User: The target is the Stress responsive A/B Barrel Domain, from bacteria.

Target sequence: MIKHVVAFRMDKKLSADEKTDAMNKMKSLLEALPPKIDELEAAEVGINFNPTDAAFDVVLTTTHLSKEALGTYAGHPEHLEVLAYIRSVISERIVVDYEVS

Starting nanobody, numbered sequentially: QVQLQESGGGLVQAGGSLRLSCAASGSIYGIIDAGWYRQAPGKEREFVAGIFDGSLLYYADSVKGRFTISRDNDTVYLQMNSLKPEDTAVYYCAAEALVENYPNSSKFYWGQGTQVTVSS

A model of the two together, with the target as the first chain:
């Protein structure tokens, strides 16, 4: 079993209200993906409550049965549509992929 | 430090073609994804076309079959054919690139935009 963890920083050009709206839309779009993508077992989005200098704004955790399933999810049309939106509102992302037996 | 710069915009008659280019003003390490967005007056910015995971092409429904995104090294292109007045907008290039020495991290870059005007 694979966990795919992605943290995002929001674009600094967004106003406070735009940032809040964007983070909520990201959460809604990402958490709606599991019923649309067989290779995506689960998706959870957390919005950070503690904005320190080191903090990112949003974290996505996805679950996949295999590394192959993660690859299929990454290229899935439903995922790419959500990514097109996310890229328009973020400035940075970091990724950690790990196995859970 | 690094900025993207669009070129190739302009005025064109409906049915015509334009080719947009997007190049970096400095060194960008490891471009992995790129895309084009557009914004018409009074409208929200919308996705046009993207290259995902290095090679996967994805298009907005409104431009499928008319527009082609491509990439040659660090230059990103948008070939726009069969242009319509509703394609009139400022077109923005965007790229995601890996951070040197931190391959699990990436940053997002935007261009300043180039005007495309399609007359009837």
């Amino acid at each position: 079993m694979i966990k795919h963890v992605v943290a995002f920083r929001m674009d600094k050009k967004l106003s406070a209200d735009e940032k809040t709206d964007a983070m909520n839309k990201m959460k809604s779009l990402l958490e709606a993906l599991p019923p649309k993508i067989d290779e995506l077992e689960a998706a959870e989005v957390g919005i950070n409550f503690n904005p320190t200098d080191a903090a990112f704004d949003v974290v996505l955790t996805t679950t996949h049965l295999s590394k192959e399933a993660l690859g299929t999810y990454a290229g899935h049309p439903e995922h790419l549509e959500v990514l097109a939106y996310i890229r328009s509102v973020i400035s940075e992302r970091i990724v950690v992929d790990y196995e859970v037996s | 430090q690094v900025q993207l710069q669009e070129s190739g915009g302009g005025l064109v008659q409906a049915g015509g073609s334009l080719r947009l280019s997007c190049a970096a003003s400095g060194s960008i390490y490891g471009i992995i994804d790129a895309g084009w967005y557009r914004q018409a007056p009074g409208k929200e910015r919308e996705f046009v076309a993207g290259i995902f995971d290095g090679s996967l092409l994805y298009y907005a429904d409104s431009v499928k079959g008319r527009f082609t995104i491509s990439r040659d090294n660090d230059t990103v292109y948008l070939q726009m054919n069969s242009l319509k007045p509703e394609d009139t907008a400022v077109y923005y290039c965007a790229a995601e690139a890996l951070v040197e020495n931190y391959p699990n991290s990436s940053k997002f870059y935007w261009g300043q935009g180039t005007q495309v005007t399609v007359s009837s």

The structures and binding effects here are a model's predictions, presumably reasonable guesses, and none is measured.

Will D53->L and E96->L let the nanobody engage the target more strongly?

Model: No, it is predicted to bind far less strongly, with no reliable pose. The binder's D53 in CDR2 has no steady contact, but E96 in CDR3 forms a salt bridge with target R93. Leucine cannot supply that charge, a plausible cause. The starting design remains the reference, meaning the best so far, on which each new design is built.

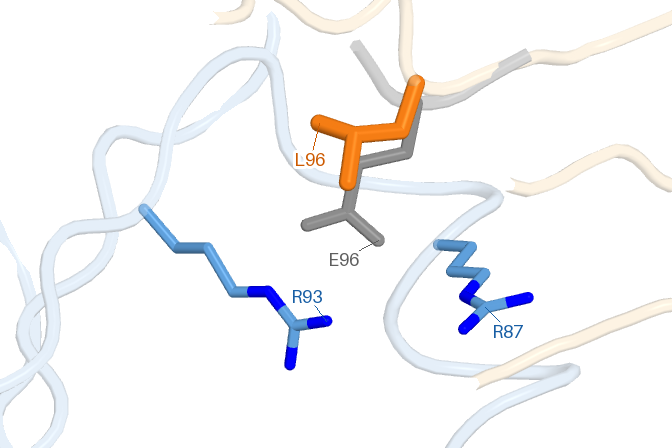
E96->L overlaid on the reference pose near R87 and R93, with the old side chain gray, the new one orange and target residues blue. Each close-up shows one of several predicted models, with close polar atoms joined by dashes; some don't hold up in repeat predictions, and the text doesn't count them.

User: Should I prioritize S105->K with S106->E in CDR3?

Model: No, predicted binding falls, and the reference stays. Where S105 only grazes the target, lysine packs against target E92 and I94 and pairs with E92, though it approaches the positive R9. E106 keeps serine's backbone hydrogen bond to target R93 and adds a salt bridge. These mostly favorable contacts do not explain the decline.

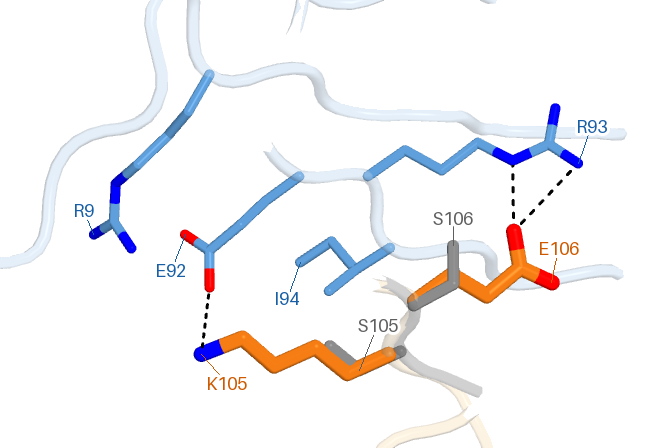
S105->K and S106->E beside target R9, E92, R93 and I94.

User: Is binding preserved with G30->R and S105->R?

Model: Preserved and greatly improved, the model predicts. R105 forms a salt bridge with target E92 and packs on I94, despite the like charge of R9 nearby. Position 30 in CDR1 makes no steady contact before or after, and the binder's R45 loses its hydrogen bond to target S88. R105 is the likelier contributor, though it is not tested alone. Both mutations enter the reference.

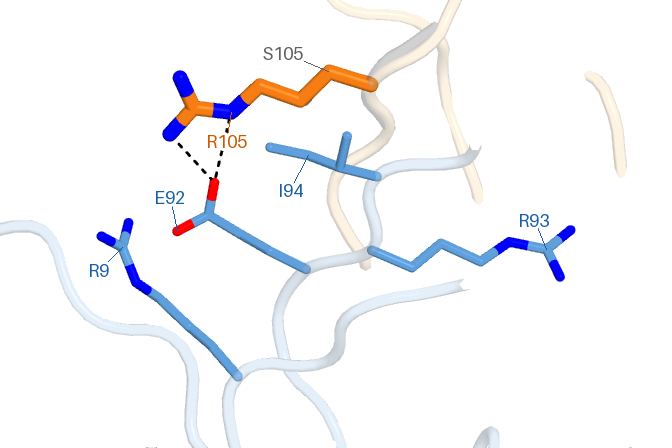
S105->R among target R9, E92, R93 and I94.

User: After D33->Y and F108->E, does the binder attach better?

Model: No, it is expected to attach far less well, and its placement is uncertain. D33 in CDR1 has a salt bridge to target R87 that tyrosine cannot make. F108 in CDR3 rests against target R87 and I90 through R93, so glutamate puts a charge where a broad ring fits. Either could hurt.

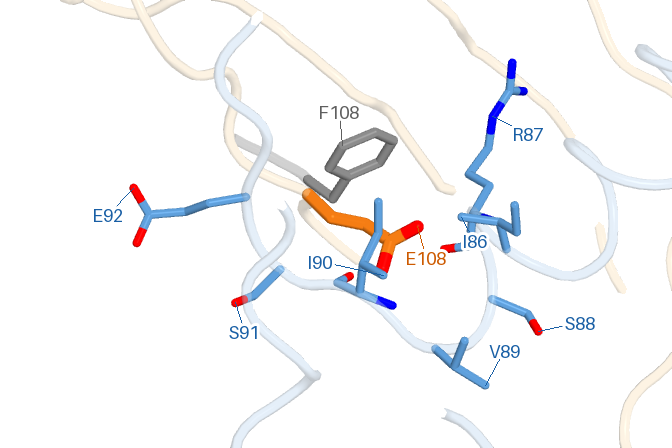
F108->E overlaid on the reference pose near target R87 and I90 through E92.

User: Will D33->R and E96->K strengthen engagement?

Model: No, predicted binding is far weaker, without a dependable pose. The original acids pair with target R87 and R93. Reversing both charges probably turns attraction into repulsion.

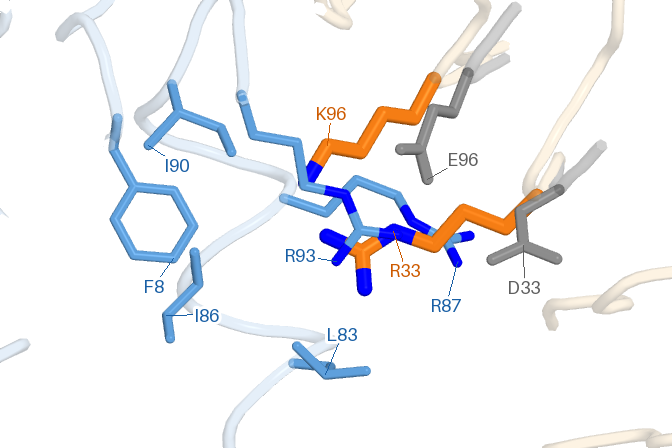
D33->R and E96->K overlaid on the reference pose near target R87 and R93.

User: Is N104->D with R105->K worth prioritizing?

Model: No, computed binding drops sharply and no clear pose emerges. The binder's N104 bonds backbone to backbone with target V95, which aspartate could in principle do too. Lysine keeps the charge of R105 but lacks its flat, multiply hydrogen-bonding tip. Their separate effects are unclear.

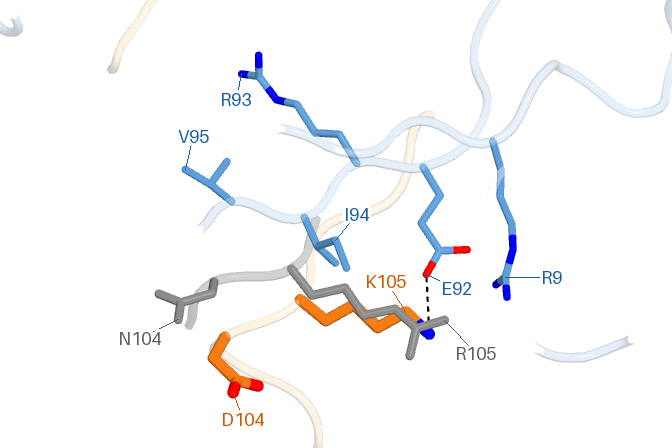
N104->D and R105->K near target R9, E92, I94 and V95.

User: Does binding survive I28->G and A34->I in CDR1?

Model: No, it is predicted to be much reduced. Position 28 has no steady contact either way, but I34 loses the hydrogen bond from alanine's backbone to target R87. The binder's I51 also loses its bond to R87, while F52 and L56 lose contact with target A84 and G75. Although D33 gains packing on R87, the bulkier isoleucine may displace the neighboring CDR2.

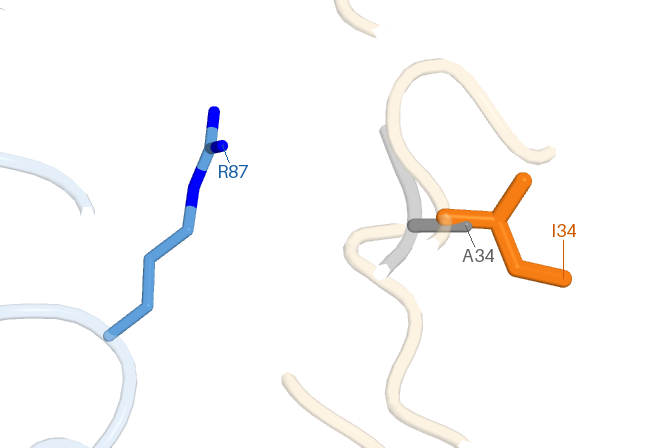
A34->I beside target R87.

User: Does the binder attach better with D53->L and K107->R?

Model: Yes, it is predicted to attach better. Aspartate 53 hardly reaches target A74, whereas leucine packs against it, a sensible nonpolar match. R107 in CDR3 lies against target E92 as lysine does. The credit cannot be divided, and both mutations join the reference. Leucine's presence here also points toward E96->L as the problem in the first design.

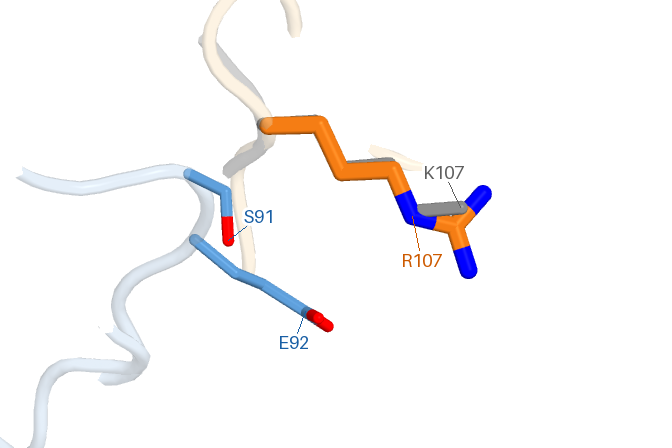
K107->R beside target S91 and E92.

User: Will F52->Y and N104->D give stronger engagement?

Model: No, far weaker in the prediction, with no trustworthy pose. F52 in CDR2 sits on target L80, L83, A84 and R87, a largely nonpolar helical patch that may not suit a hydroxyl. N104->D, at the contact with target V95, now appears in two designs without a clear pose, but never alone.

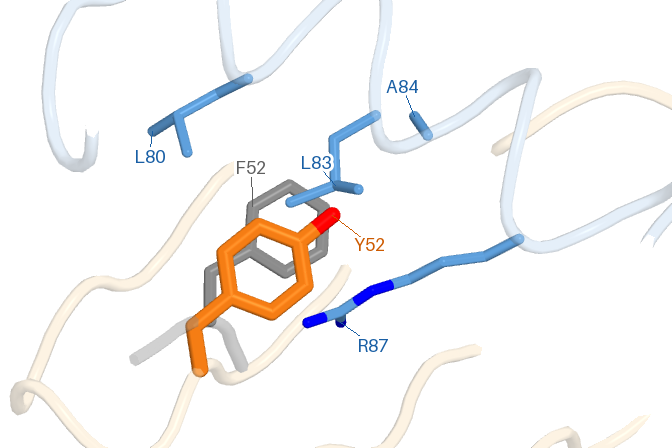
F52->Y overlaid on the reference pose near target L80, L83, A84 and R87.

User: Should D33->L with L53->A be a priority?

Model: No, predicted binding falls steeply. D33 only brushes target R87 in the current reference, and leucine packs against it. However, A53 no longer reaches target A74, and the binder's F52 loses contact with R87. Thinner CDR2 packing, or the missing negative charge, could be responsible.

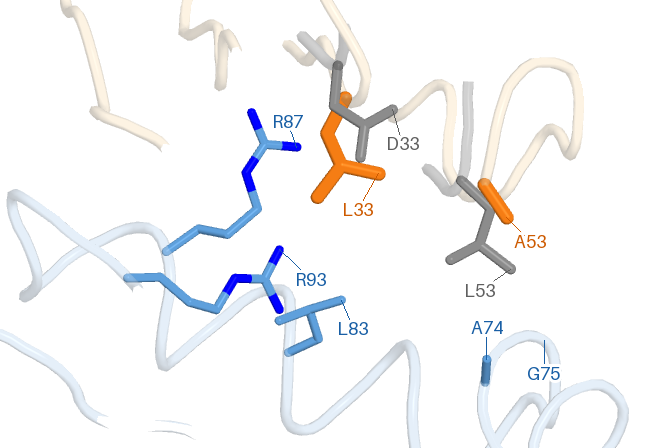
D33->L and L53->A near target A74, R87 and R93.

User: Is binding maintained with N104->P and F108->I?

Model: No, the model has it greatly reduced. Proline lacks an amide hydrogen and constrains the backbone, and the bond to target V95 disappears. I108 keeps the backbone bond to target S91 but loses the ring's contacts with E92 and R93. The binder's Y37 gains contact with target R87, yet CDR3 seems to hold less of the strand.

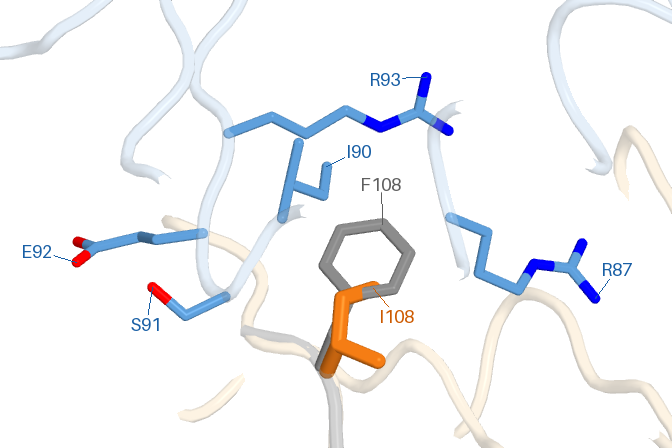
F108->I against target R87 and I90 through R93.

User: With F52->Y and F108->Y, is attachment better?

Model: No, it is expected to be far poorer. Y52 loses contact with target A84. Y108 gains a hydrogen bond to target R93 but stops packing on E92. Each mutation adds only a hydroxyl, so at least one site appears to have little tolerance for extra bulk or polarity.

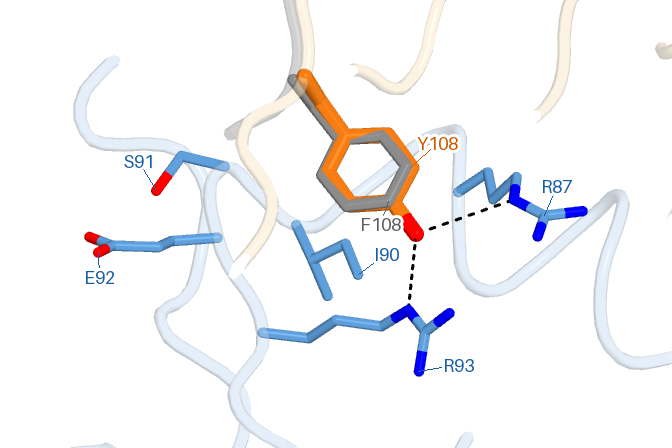
F108->Y against target R87 and I90 through R93.

User: Will E96->Y and R105->K make the binder engage more strongly?

Model: No, far less strongly by prediction, and the pose is unresolved. Tyrosine cannot replace the salt bridge from E96 to target R93, and lysine may imperfectly mimic arginine against target E92 and I94. Both flanks of that strand could be weakened.

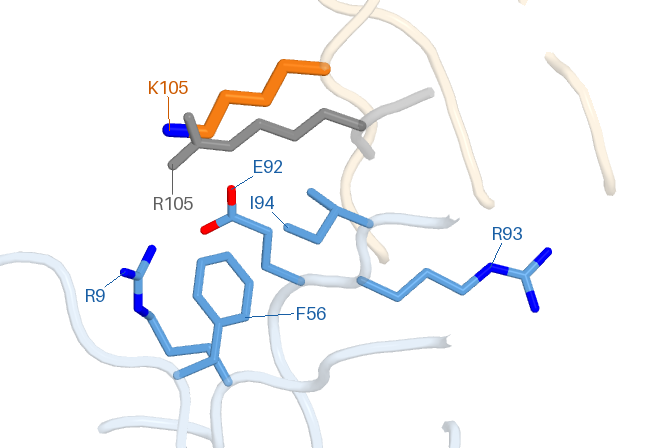
R105->K near target R9, E92 and I94.

User: Should I prioritize R105->Y with S106->W?

Model: No, predicted binding falls a long way, with no settled pose. Tyrosine gives up the charge that pairs with target E92. Tryptophan may crowd the spot where the small S106 bonds to the backbone of target R93.

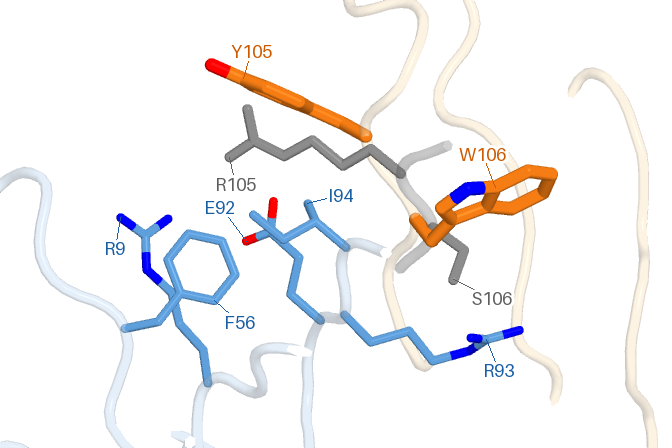
R105->Y and S106->W overlaid on the reference pose near target E92, R93 and I94.

User: Is binding preserved with F52->Y and L53->Y?

Model: No, it is predicted to be reduced. Y53 retains packing on target A74 and adds a hydrogen bond to its backbone, and the binder's R45 regains its bond to target S88. But Y52 again loses target A84. All three designs carrying Y52 fare worse, suggesting phenylalanine fits better.

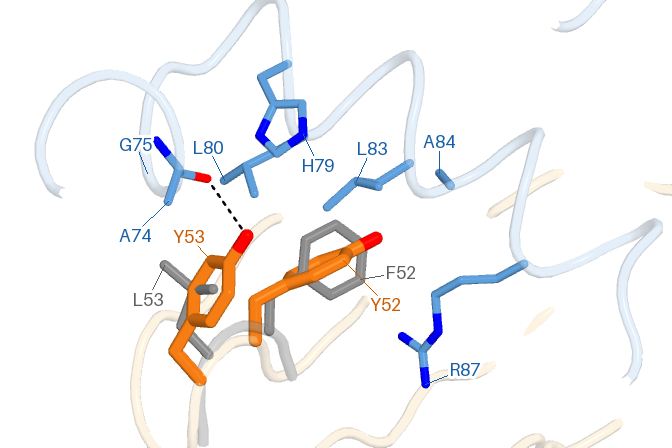
F52->Y and L53->Y near target A74, L80, L83, A84 and R87.

User: After L53->F and R107->P, does it attach better?

Model: No, modelled attachment is far worse. F53 touches target L83 as well as A74, but P107 gives up target E92 and only skims S91. The binder's N104 also loses its backbone bond to target V95, so proline may distort the pairing of CDR3 with the strand.

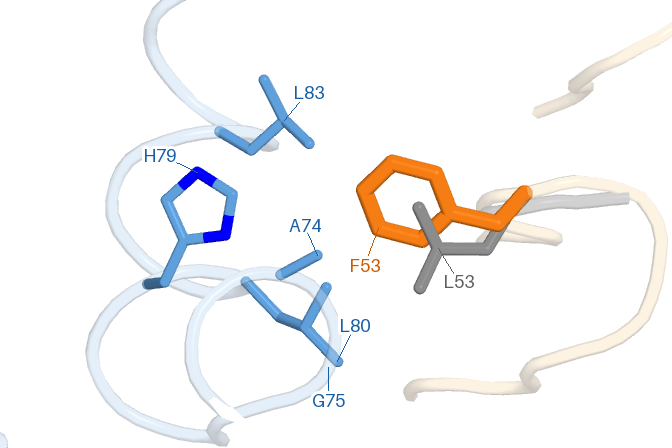
L53->F near target A74 and L83.

User: Will S106->R and R107->F let it engage more strongly?

Model: No, it is predicted to engage far less strongly. R106 brings a positive charge near target R93 and loses serine's backbone bond, while F107 loses target E92. The binder's N104 and R105 also let go of target V95 and I94. Although R45 recovers its bond to target S88, CDR3 appears to peel away.

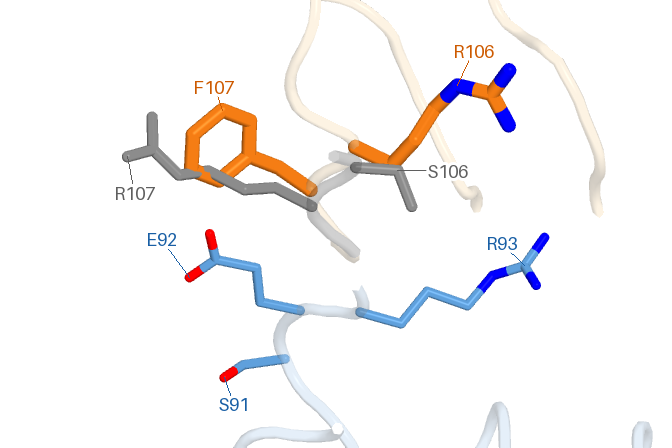
S106->R and R107->F beside target S91, E92 and R93.

User: Do F52->L and Y58->Q in CDR2 deserve priority?

Model: No, computed binding drops heavily. L52 keeps only target L80, losing L83, A84 and R87. Q58 still touches L80 and hydrogen-bonds to its backbone, but loses target E81. Two aromatic rings probably cover this helix better than the smaller replacements.

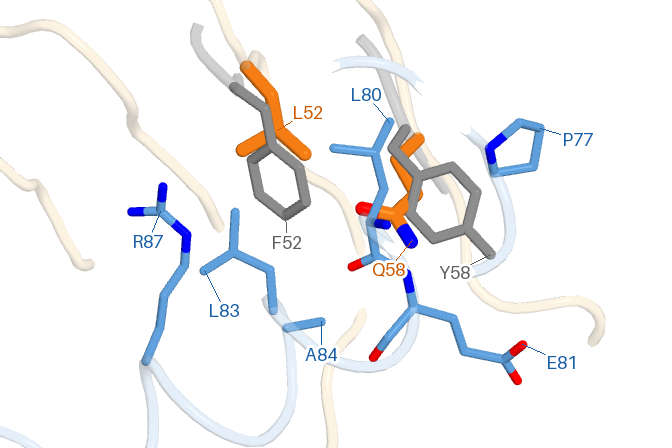
F52->L and Y58->Q near target L80, E81, L83, A84 and R87.

User: Is binding preserved with E96->L and S106->H?

Model: No, it is predicted to be far lower. H106 keeps the backbone bond to target R93 and adds packing and another hydrogen bond. However, L96 loses the salt bridge to R93, and the binder's F108 slips off target E92. The missing acid is the likelier cause, since every design replacing E96 fares far worse.

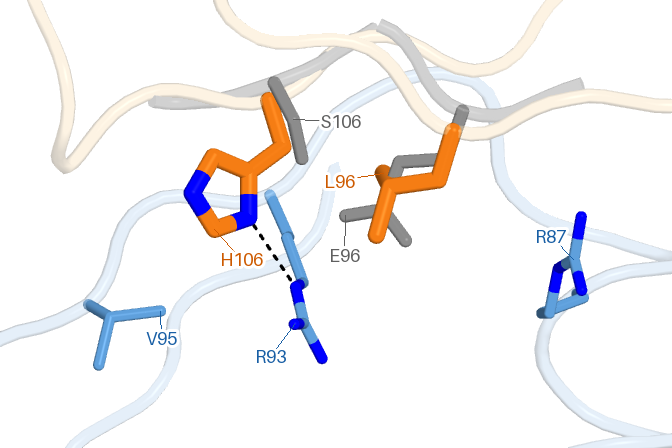
E96->L and S106->H near target R87, R93 and V95.

User: Which design is best overall, and what does this target want?

Model: The best carries G30->R, D53->L, S105->R and K107->R. It is predicted to bind far better than the start, with a confidently modelled interface.

Its sequence: QVQLQESGGGLVQAGGSLRLSCAASGSIYRIIDAGWYRQAPGKEREFVAGIFLGSLLYYADSVKGRFTISRDNDTVYLQMNSLKPEDTAVYYCAAEALVENYPNRSRFYWGQGTQVTVSS

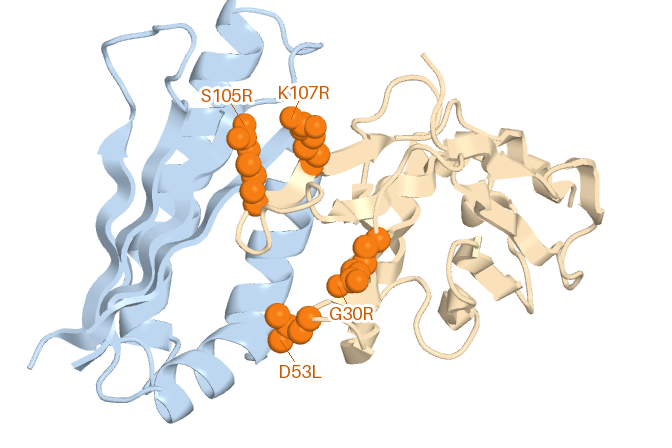
The whole final complex, with the target pale blue, the binder pale orange and the mutated side chains as orange spheres.

The predictions favor a binder that covers both a helical surface and the adjoining strand. On the helices, they favor phenylalanine at binder position 52 against target L80, L83, A84 and R87, leucine at 53 against A74, and tyrosine at 58 against L80 and E81. The binder's L56 and framework Y37, F47 and W110, none of them varied, complete that face.

Along the strand, they favor backbone hydrogen bonds from binder N104, S106 and F108 to target V95, R93 and S91, with the F108 ring packed broadly. Charges should be complementary, with glutamate at binder 96 facing target R93 and arginines at 105 and 107 beside target E92.

They disfavor losing the acid at 96, placing positive charges against target R87 or R93, putting proline in the strand-pairing stretch, enlarging A34, and replacing either key phenylalanine, even with tyrosine. Added hydrogen bonds alone do not ensure better predicted binding. Because the mutations come in pairs, each single-position preference remains an inference.